Client: The target is the transcriptional regulator ClgR: MASLVREVIGEVLRGARTSQGRTLREVSDAARVSLGYLSEVERGRKEPSSELLNAICDALRVPLSEVLLDAGERMAREERAAHTATTIDASTKIVIPPVVSLAVA

The starting binder is a nanobody, numbered sequentially along its chain: QVQLVETGGGLVQPGGSLRLSCTASGFQSRLSTNNWVRQAPGKGLEWLSGINNLNGKTYYVDSVKGRFTISRDNAKNTLYLQMNSLQPDDTAVYFCARTYLSKPSLDPGRVYWGQGTQVTVSS

Computed backbone of the complex, before any changes:
């Protein structure tokens, strides 16, 4: 199933926020949006306007352009359905510890 | 698309050192993690170390803490693993891997892998 743009952007925003160790409250306050709104944006349940998206990116101190490029790469990979050539069997399961991707709290 | 190439493997005596390199090409983003993973003969994949590209924090599995050091050179798009005090148990194929922030990397299609470099620790 193809991901919606808002879902991919939400994932990128959530990753940025959590990697910085910042709460929904801290970022929503800085972006002047409600905590609930930011939560819905991060989960891909809300489509933010360009202005609100820019305000959220500013609050995260990550350029909107970097967010869009990262989101675009994630979508392009999904659209190709192809993977980088590798010696790793496709059925292999490994867990990279979540702490590497996310900041504490 | 992202491509990763590992170099620096080889044969080393017990107690020796090696530095592995992983050079990335294609799209690069700080909204990702870089990792080292190894596979010993006849065994599964073992995650060793990672760096979060956005916050710069590093992480290690307990078995390599104090012996291995992950680092990166952003100007060269290169990830390093300095391996000291190597023992025969460290013999493996070593892979670098890159994944997105906020998703656990359980699906090979969501992880970029290099081809691997052989490290052999033997007298």
């Amino acid at each position: 199933m193809a991901s919606l743009v808002r879902e991919v952007i939400g994932e990128v925003l959530r990753g940025a926020r959590t990697s910085q160790g910042r709460t929904l409250r801290e970022v929503s306050d800085a972006a002047r949006v409600s905590l609930g709104y930011l939560s819905e944006v991060e989960r891909g349940r809300k489509e933010p306007s360009s202005e609100l998206l820019n305000a959220i990116c500013d609050a995260l101190r990550v350029p909107l352009s970097e967010v869009l490029l990262d989101a675009g790469e994630r979508m392009a990979r999904e659209e190709r359905a192809a993977h980088t050539a590798t010696t790793i069997d496709a059925s292999t399961k490994i867990v990279i510890p979540p702490v590497v991707s996310l900041a504490v709290a | 698309q992202v491509q990763l190439v590992e170099t620096g493997g080889g044969l080393v005596q017990p107690g020796g050192s090696l530095r592995l390199s992983c050079t990335a090409s294609g799209f690069q983003s700080r909204l990702s993690t870089n990792n080292w993973v190894r596979q010993a003969p006849g065994k599964g994949l073992e995650w060793l170390s990672g760096i979060n590209n956005l916050n710069g924090k590093t992480y290690y599995v307990d078995s390599v803490k104090g012996r291995f050091t992950i680092s990166r050179d952003n100007a060269k798009n290169t990830l390093y693993l300095q391996m000291n005090s190597l023992q025969p148990d460290d013999t493996a194929v070593y892979f670098c891997a890159r994944t997105y922030l906020s998703k656990p990397s359980l699906d090979p299609g969501r992880v970029y892998w290099g081809q691997g470099t052989q490290v052999t620790v033997s007298s």

Consultant: All the structures and outcomes here are computational predictions about the interface, not measurements.

Client: What happens with glutamate in place of the binder's Asn55?

Consultant: It is predicted to weaken binding. Asn55, in CDR2, hydrogen-bonds to the backbone of target Ser19, while the glutamate candidate has no reliable docked position. Glutamate is longer, charged and normally unable to donate a hydrogen bond, which may make it a poor substitute.

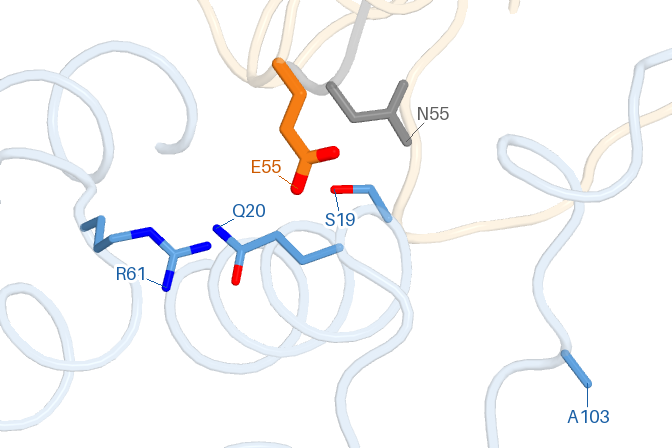
Glutamate in place of Asn55 near target Ser19 and Gln20, with the old side chain gray, the new one orange and target residues blue. The close-ups each come from a single predicted structure, whose polar contacts are dashed; some don't hold up in repeat predictions, and the text doesn't count them.

Client: And leucine in place of Tyr112, in CDR3?

Consultant: Predicted binding is about the same, so the baseline stays. Leucine keeps tyrosine's packing against target Arg77 but loses its hydrogen bond to target Glu73, and nearby backbone bonds to Arg77 go too. A new salt bridge from binder Arg98 to Glu73 may compensate, although it puts Arg98 near the like-charged Arg77.

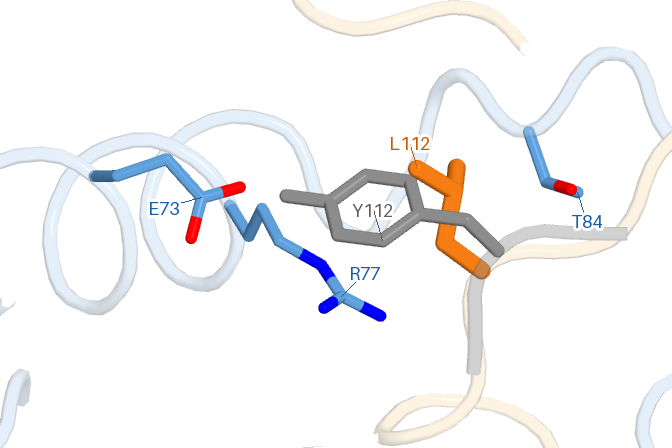
Leucine in place of Tyr112, beside target Glu73 and Arg77.

Client: What about glutamine in place of Asn52?

Consultant: The calculation disfavors it. This CDR2 asparagine hydrogen-bonds to the target's Ser19 and Val100 backbone, and with glutamine the binder's placement becomes uncertain. The amide is the same, so the extra methylene probably carries it past its partners.

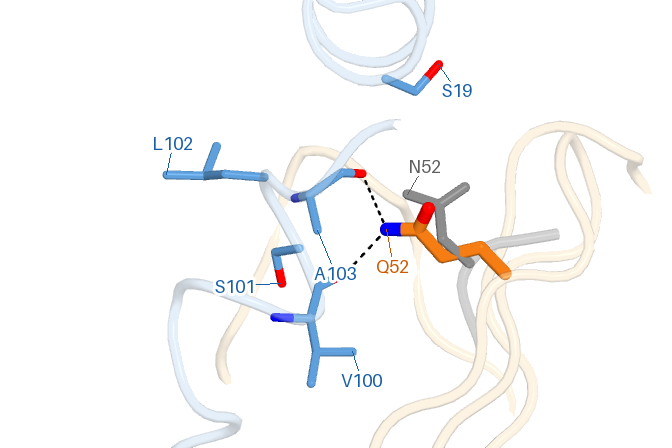
Glutamine in place of Asn52, near target Ser19 and Val100.

Client: How does glycine in place of Ser102 fare?

Consultant: This candidate is expected to be a much stronger binder and becomes the baseline. Serine's hydrogen bond to the backbone of target Glu11 disappears, and glycine only grazes the target around Glu11 and Gly15. However, the backbone of binder Leu101 gains a hydrogen bond to target Arg74, and binder Tyr112 gains one to target Arg80. Removing the side chain plausibly lets CDR3 settle against the target helix.

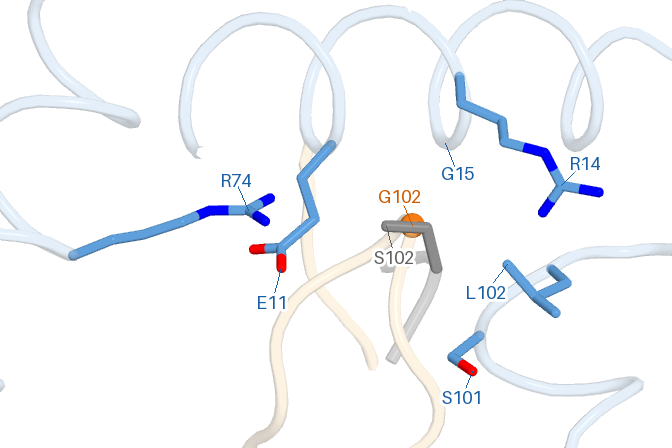
Glycine in place of Ser102, with target Glu11, Arg14, Gly15 and Arg74.

Client: What does leucine in place of Asn52 do?

Consultant: It is predicted to impair binding. The hydrogen bonds to target Ser19 and Val100 give way to glancing contact, and binder Thr33 and Asn35 lose some packing, despite gains elsewhere. Taken with glutamine, this suggests that the site needs both asparagine's length and its polarity.

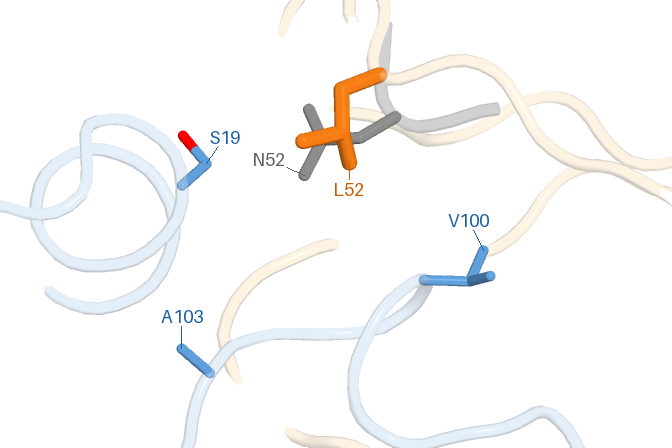
Leucine in place of Asn52, near target Ser19 and Val100.

Client: And threonine in place of Val111, in CDR3?

Consultant: That mutation is strongly disfavored by the calculation. Val111 hydrogen-bonds through its backbone to target Arg77, whereas threonine yields no dependable model of the complex. Threonine has a similar shape and the same backbone, so the contacts don't explain so large an effect.

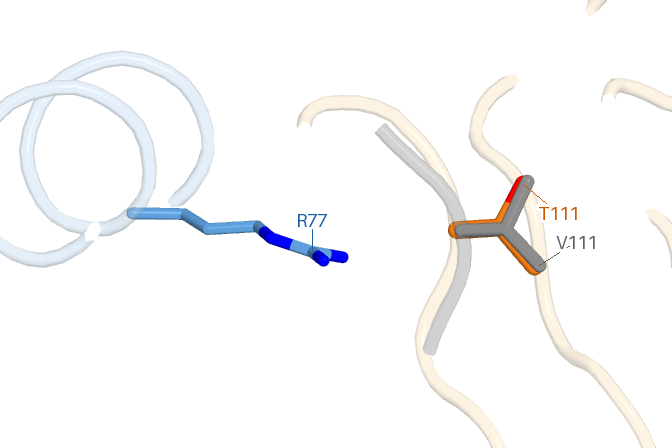
Threonine in place of Val111, overlaid on the earlier design's pose beside target Arg77.

Client: Next door, what about phenylalanine in place of Arg110?

Consultant: It is predicted to improve binding and is carried forward. Arginine's salt bridge to target Glu11 is exchanged for packing against target Val95 and Pro97. The binder shifts, bringing its Val111 against target Arg77 while its Thr33 loses contact. The gain may owe more to removing a long, positive side chain near the target's arginines than to the ring itself.

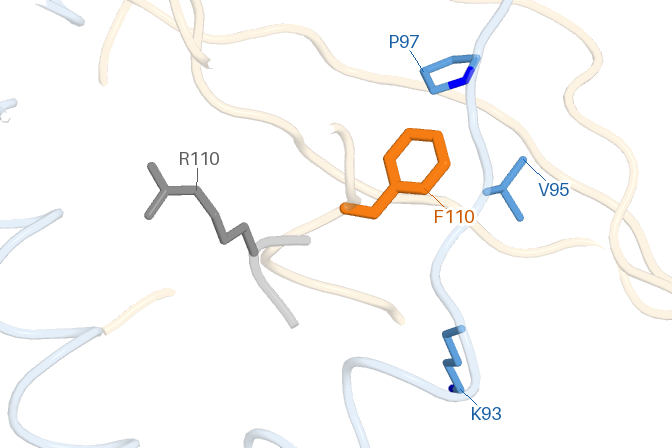
Phenylalanine in place of Arg110 near target Val95 and Pro97, with the old binder overlaid on the new pose.

Client: How about alanine in place of Gly102?

Consultant: The result is expected to be a much weaker binder. Where glycine skims target Glu11, Arg14 and Gly15, alanine presses on Gly15. The binder moves, and its Leu31 loses packing with target Val12 and a backbone hydrogen bond to target Arg74. Even a methyl group seems to act as a wedge.

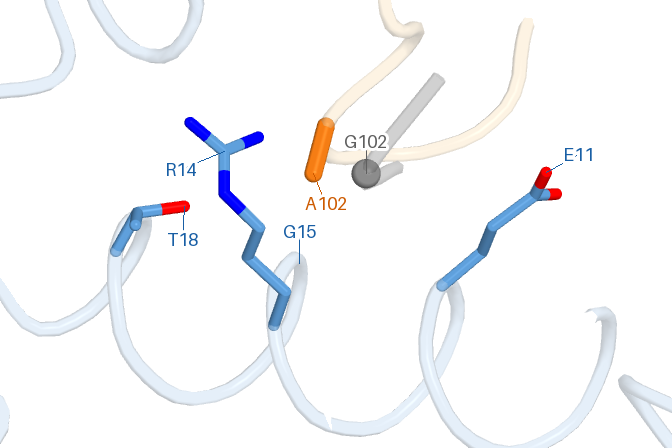
Alanine in place of Gly102, facing target Glu11, Arg14 and Gly15.

Client: And leucine in place of Gly102?

Consultant: It is predicted to weaken binding greatly. Despite its size, leucine makes only the faint contacts that glycine does, and binder Leu31 again loses target Val12 and Arg74 while picking up other neighbors. The bulk appears to disturb the interface without adding anything locally.

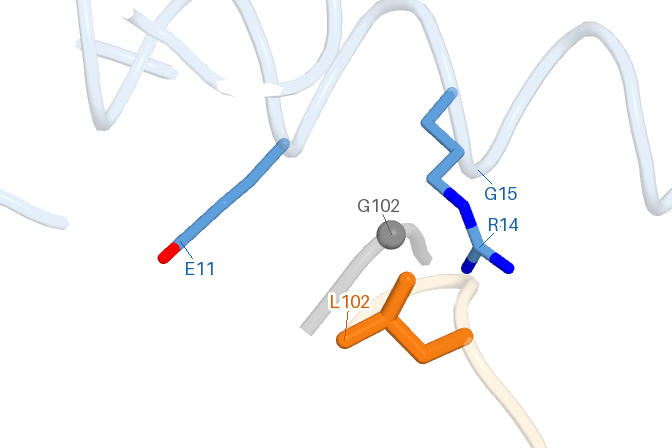
Leucine in place of Gly102 near target Glu11, Arg14 and Gly15, with the old binder overlaid on the new pose.

Client: In CDR2, what comes of serine in place of Leu54?

Consultant: The calculation heavily disfavors it. Leucine rests against target Ala16 and Ser19. Serine hydrogen-bonds to Ser19 instead, but the pose changes and the binder's framework residues Leu45 and Trp47 lose packing on the target loop. Nonpolar cover on this helix is probably worth more than the added bond.

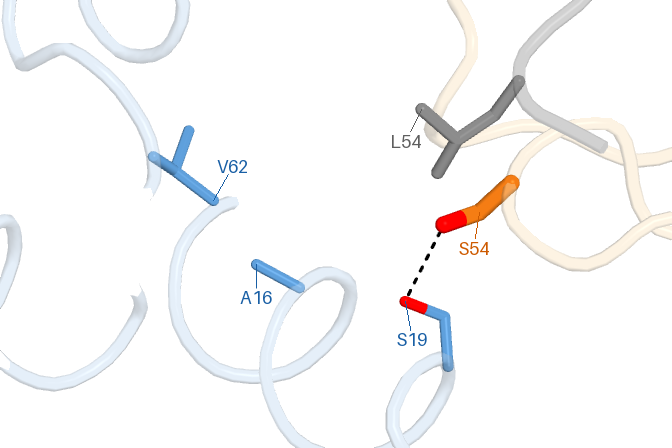
Serine in place of Leu54, with target Ala16, Ser19 and Val62.

Client: What about aspartate in place of Phe110?

Consultant: Binding is predicted to be essentially unchanged, and phenylalanine stays in the baseline. Aspartate gives up the packing on target Val95 and Pro97 and merely brushes target Arg77. As the binder shifts, its Gly109 backbone bonds to Arg77 and its Trp47 meets target Val100. The ring thus looks dispensable, which fits the idea that losing arginine is what helps.

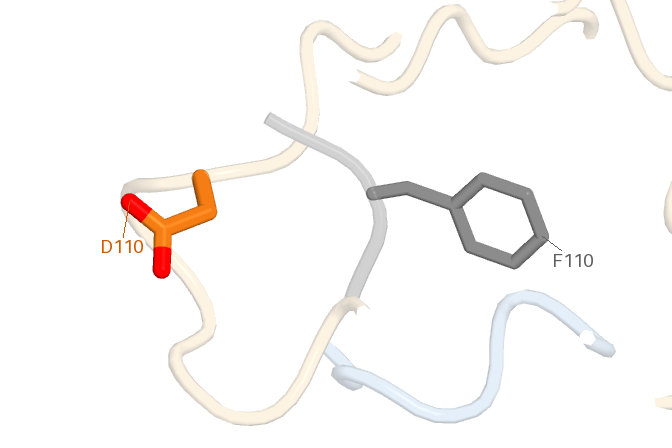
Aspartate in place of Phe110, with the old binder overlaid on the new pose and no target residue near enough to draw.

Client: How does histidine in place of Gly102 compare?

Consultant: It is predicted to impair binding severely. Histidine keeps only a light touch on target Gly15. Binder Leu31 loses its contacts with target Val12 and Arg74, and binder Tyr112 its hydrogen bond to target Arg80. A lack of room is again the likely cause.

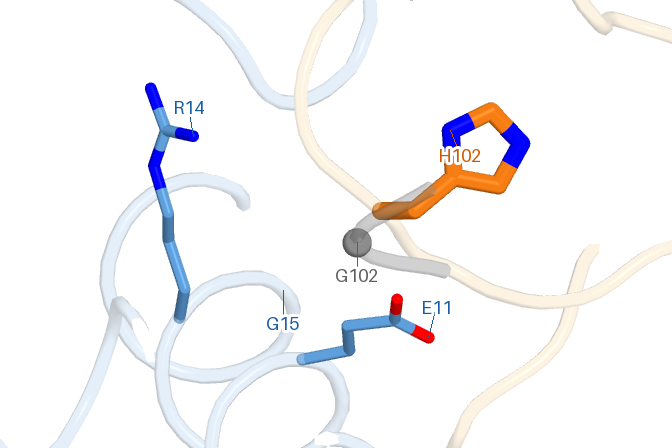
Histidine in place of Gly102, facing target Glu11, Arg14 and Gly15.

Client: And arginine in place of Leu101?

Consultant: A far weaker binder is expected. This CDR3 leucine lies against target Gly15 while its backbone bonds to target Arg74, and with arginine no convincing arrangement emerges. Leucine probably suits the bare patch that glycine leaves on a helix, whereas a positive charge may be repelled by target Arg14 and Arg74.

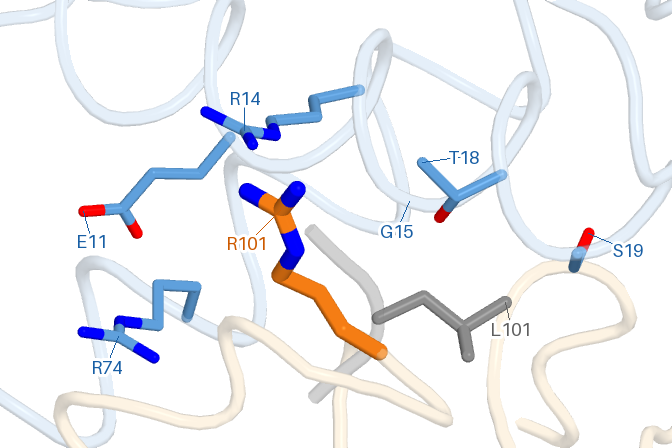
Arginine in place of Leu101, among target Arg14, Gly15 and Arg74.

Client: What is the effect of asparagine in place of Tyr59?

Consultant: The calculation is roughly indifferent, so the baseline holds. The CDR2 tyrosine packs against target Val99, while asparagine contacts target Ser101 and hydrogen-bonds to its backbone. One interaction seems to replace the other.

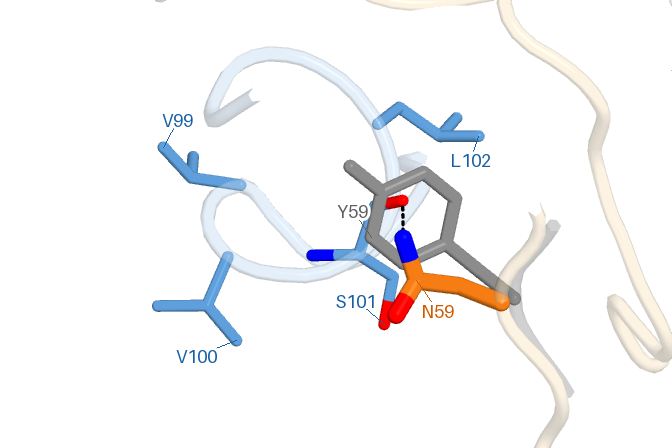
Asparagine in place of Tyr59, alongside target Val99, Val100 and Ser101.

Client: In CDR1, what about phenylalanine in place of Leu31?

Consultant: It is predicted to strengthen binding, and this candidate becomes the baseline. Phenylalanine keeps leucine's contacts with target Val12, Glu66, Asp70 and Arg74, and also reaches target Ala16, Val62 and Val67. The larger ring probably fills a mostly hydrophobic hollow between the helices more completely. The pose adjusts too, bringing binder Val37 and Leu45 onto target Ile94 as contacts with target Val95 are lost.

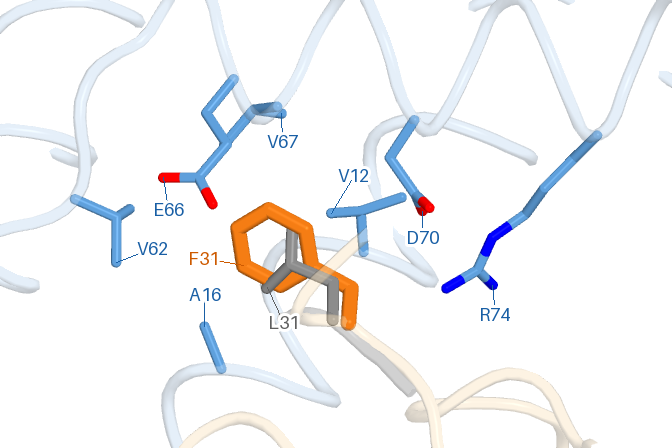
Phenylalanine in place of Leu31, among target Val12, Ala16, Val62 and Val67.

Client: What happens with asparagine in place of Phe27?

Consultant: That is predicted to weaken binding sharply. The CDR1 ring lies across target Leu69, Asp70 and Glu73, and the asparagine candidate cannot be placed with confidence. A small polar amide presumably cannot cover the leucine and the carbon portions of those acidic residues.

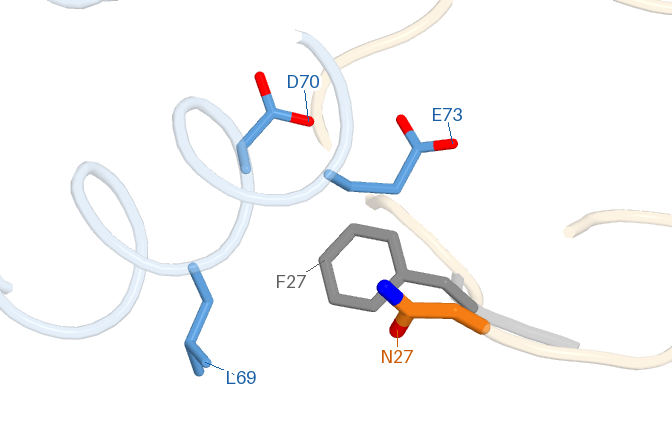
Asparagine in place of Phe27, overlaid on the earlier design's pose by target Leu69, Asp70 and Glu73.

Client: And leucine in place of Arg30?

Consultant: This CDR1 mutation is strongly disfavored by the calculation. Leucine still touches target Glu66 but cannot reproduce arginine's salt bridge with it. The binder shifts, and its Ser29, Val37 and Leu54 all lose packing, which suggests that the charge pair helps align the wider interface.

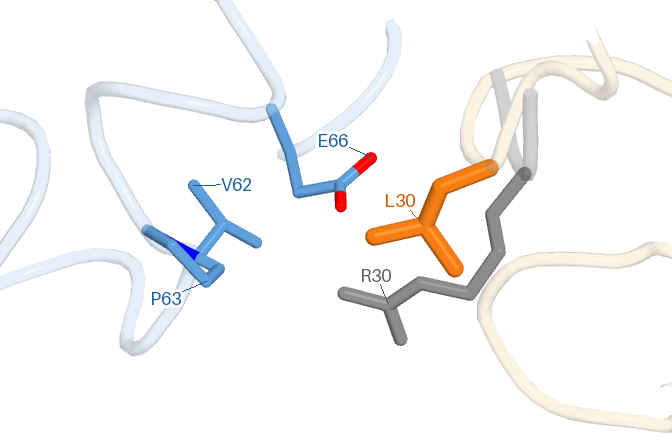
Leucine in place of Arg30, near target Val62, Pro63 and Glu66.

Client: How does serine in place of Phe27 do?

Consultant: The candidate is expected to be a weaker binder. Serine makes no lasting contact where the ring covers target Leu69, Asp70 and Glu73, and binder Tyr112 loses its hydrogen bond to target Arg80. As with asparagine, the missing nonpolar surface is the likely cost.

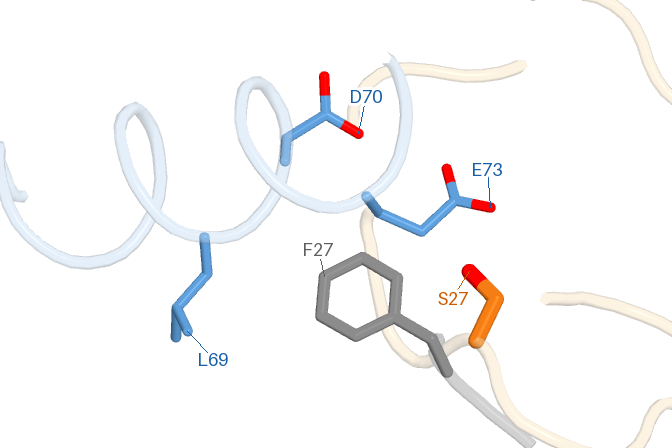
Serine in place of Phe27, by target Leu69, Asp70 and Glu73.

Client: What about arginine in place of Gly102?

Consultant: It is predicted to impair binding greatly. Glycine sits lightly against target Glu11, Arg14 and Gly15, but arginine leaves the binding mode unresolved. It could in principle pair with Glu11, yet it apparently fits no better than the other side chains here.

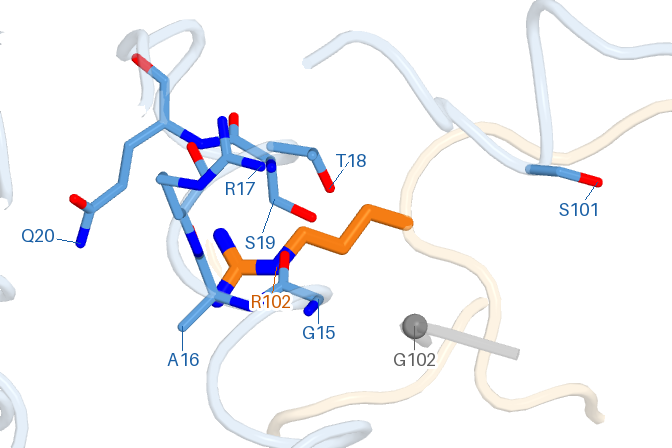
Arginine in place of Gly102, overlaid on the earlier design's pose near target Gly15, Thr18 and Ser19.

Client: Which candidate comes out best overall?

Consultant: The one combining glycine in place of Ser102, phenylalanine in place of Arg110 and phenylalanine in place of Leu31. It is expected to be a much stronger binder than the starting design, and its interface is modelled with confidence.

Its sequence is: QVQLVETGGGLVQPGGSLRLSCTASGFQSRFSTNNWVRQAPGKGLEWLSGINNLNGKTYYVDSVKGRFTISRDNAKNTLYLQMNSLQPDDTAVYFCARTYLGKPSLDPGFVYWGQGTQVTVSS

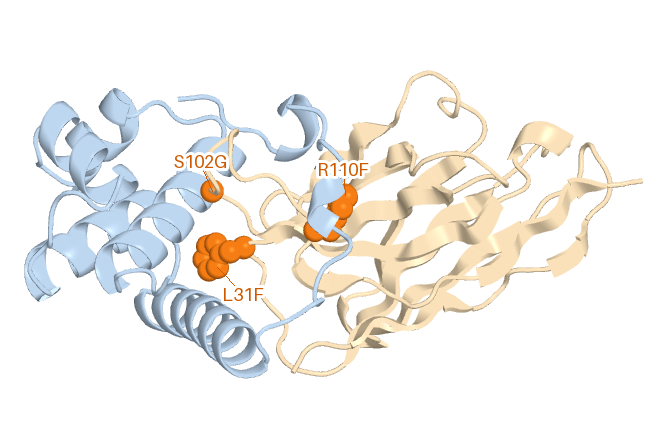
The whole final complex, with the target pale blue, the binder pale orange and the side chains that differ from the start as orange spheres.

Client: So what does this target want from a binder?

Consultant: The predictions favor nonpolar cover on its helices. Binder Phe31 fills the space around target Val12, Val62 and Val67, binder Phe27 lies over target Leu69, and binder Leu54 and Leu101 cover target Ala16 and Gly15, respectively. At binder position 102 they favor glycine over every alternative tried, probably because the loop needs to approach closely.

They also favor well-matched polar partners: binder Arg30 for target Glu66, and binder Asn52 and Asn55 around target Ser19. Valine is preferred to threonine at binder position 111, beside target Arg77, for unclear reasons. The binder's framework residues Val37, Leu45 and Trp47 add hydrophobic contact with the target from Ile94 to Val100, though no mutation tests them.

There is more latitude at binder positions 59, 110 and 112, where asparagine, aspartate and leucine, respectively, leave predicted binding about level. The calculation disfavors a side chain at 102, arginine at 101 or 110, small polar residues at 27 or 54, loss of the positive charge at 30, a longer or nonpolar residue at 52, and glutamate at 55.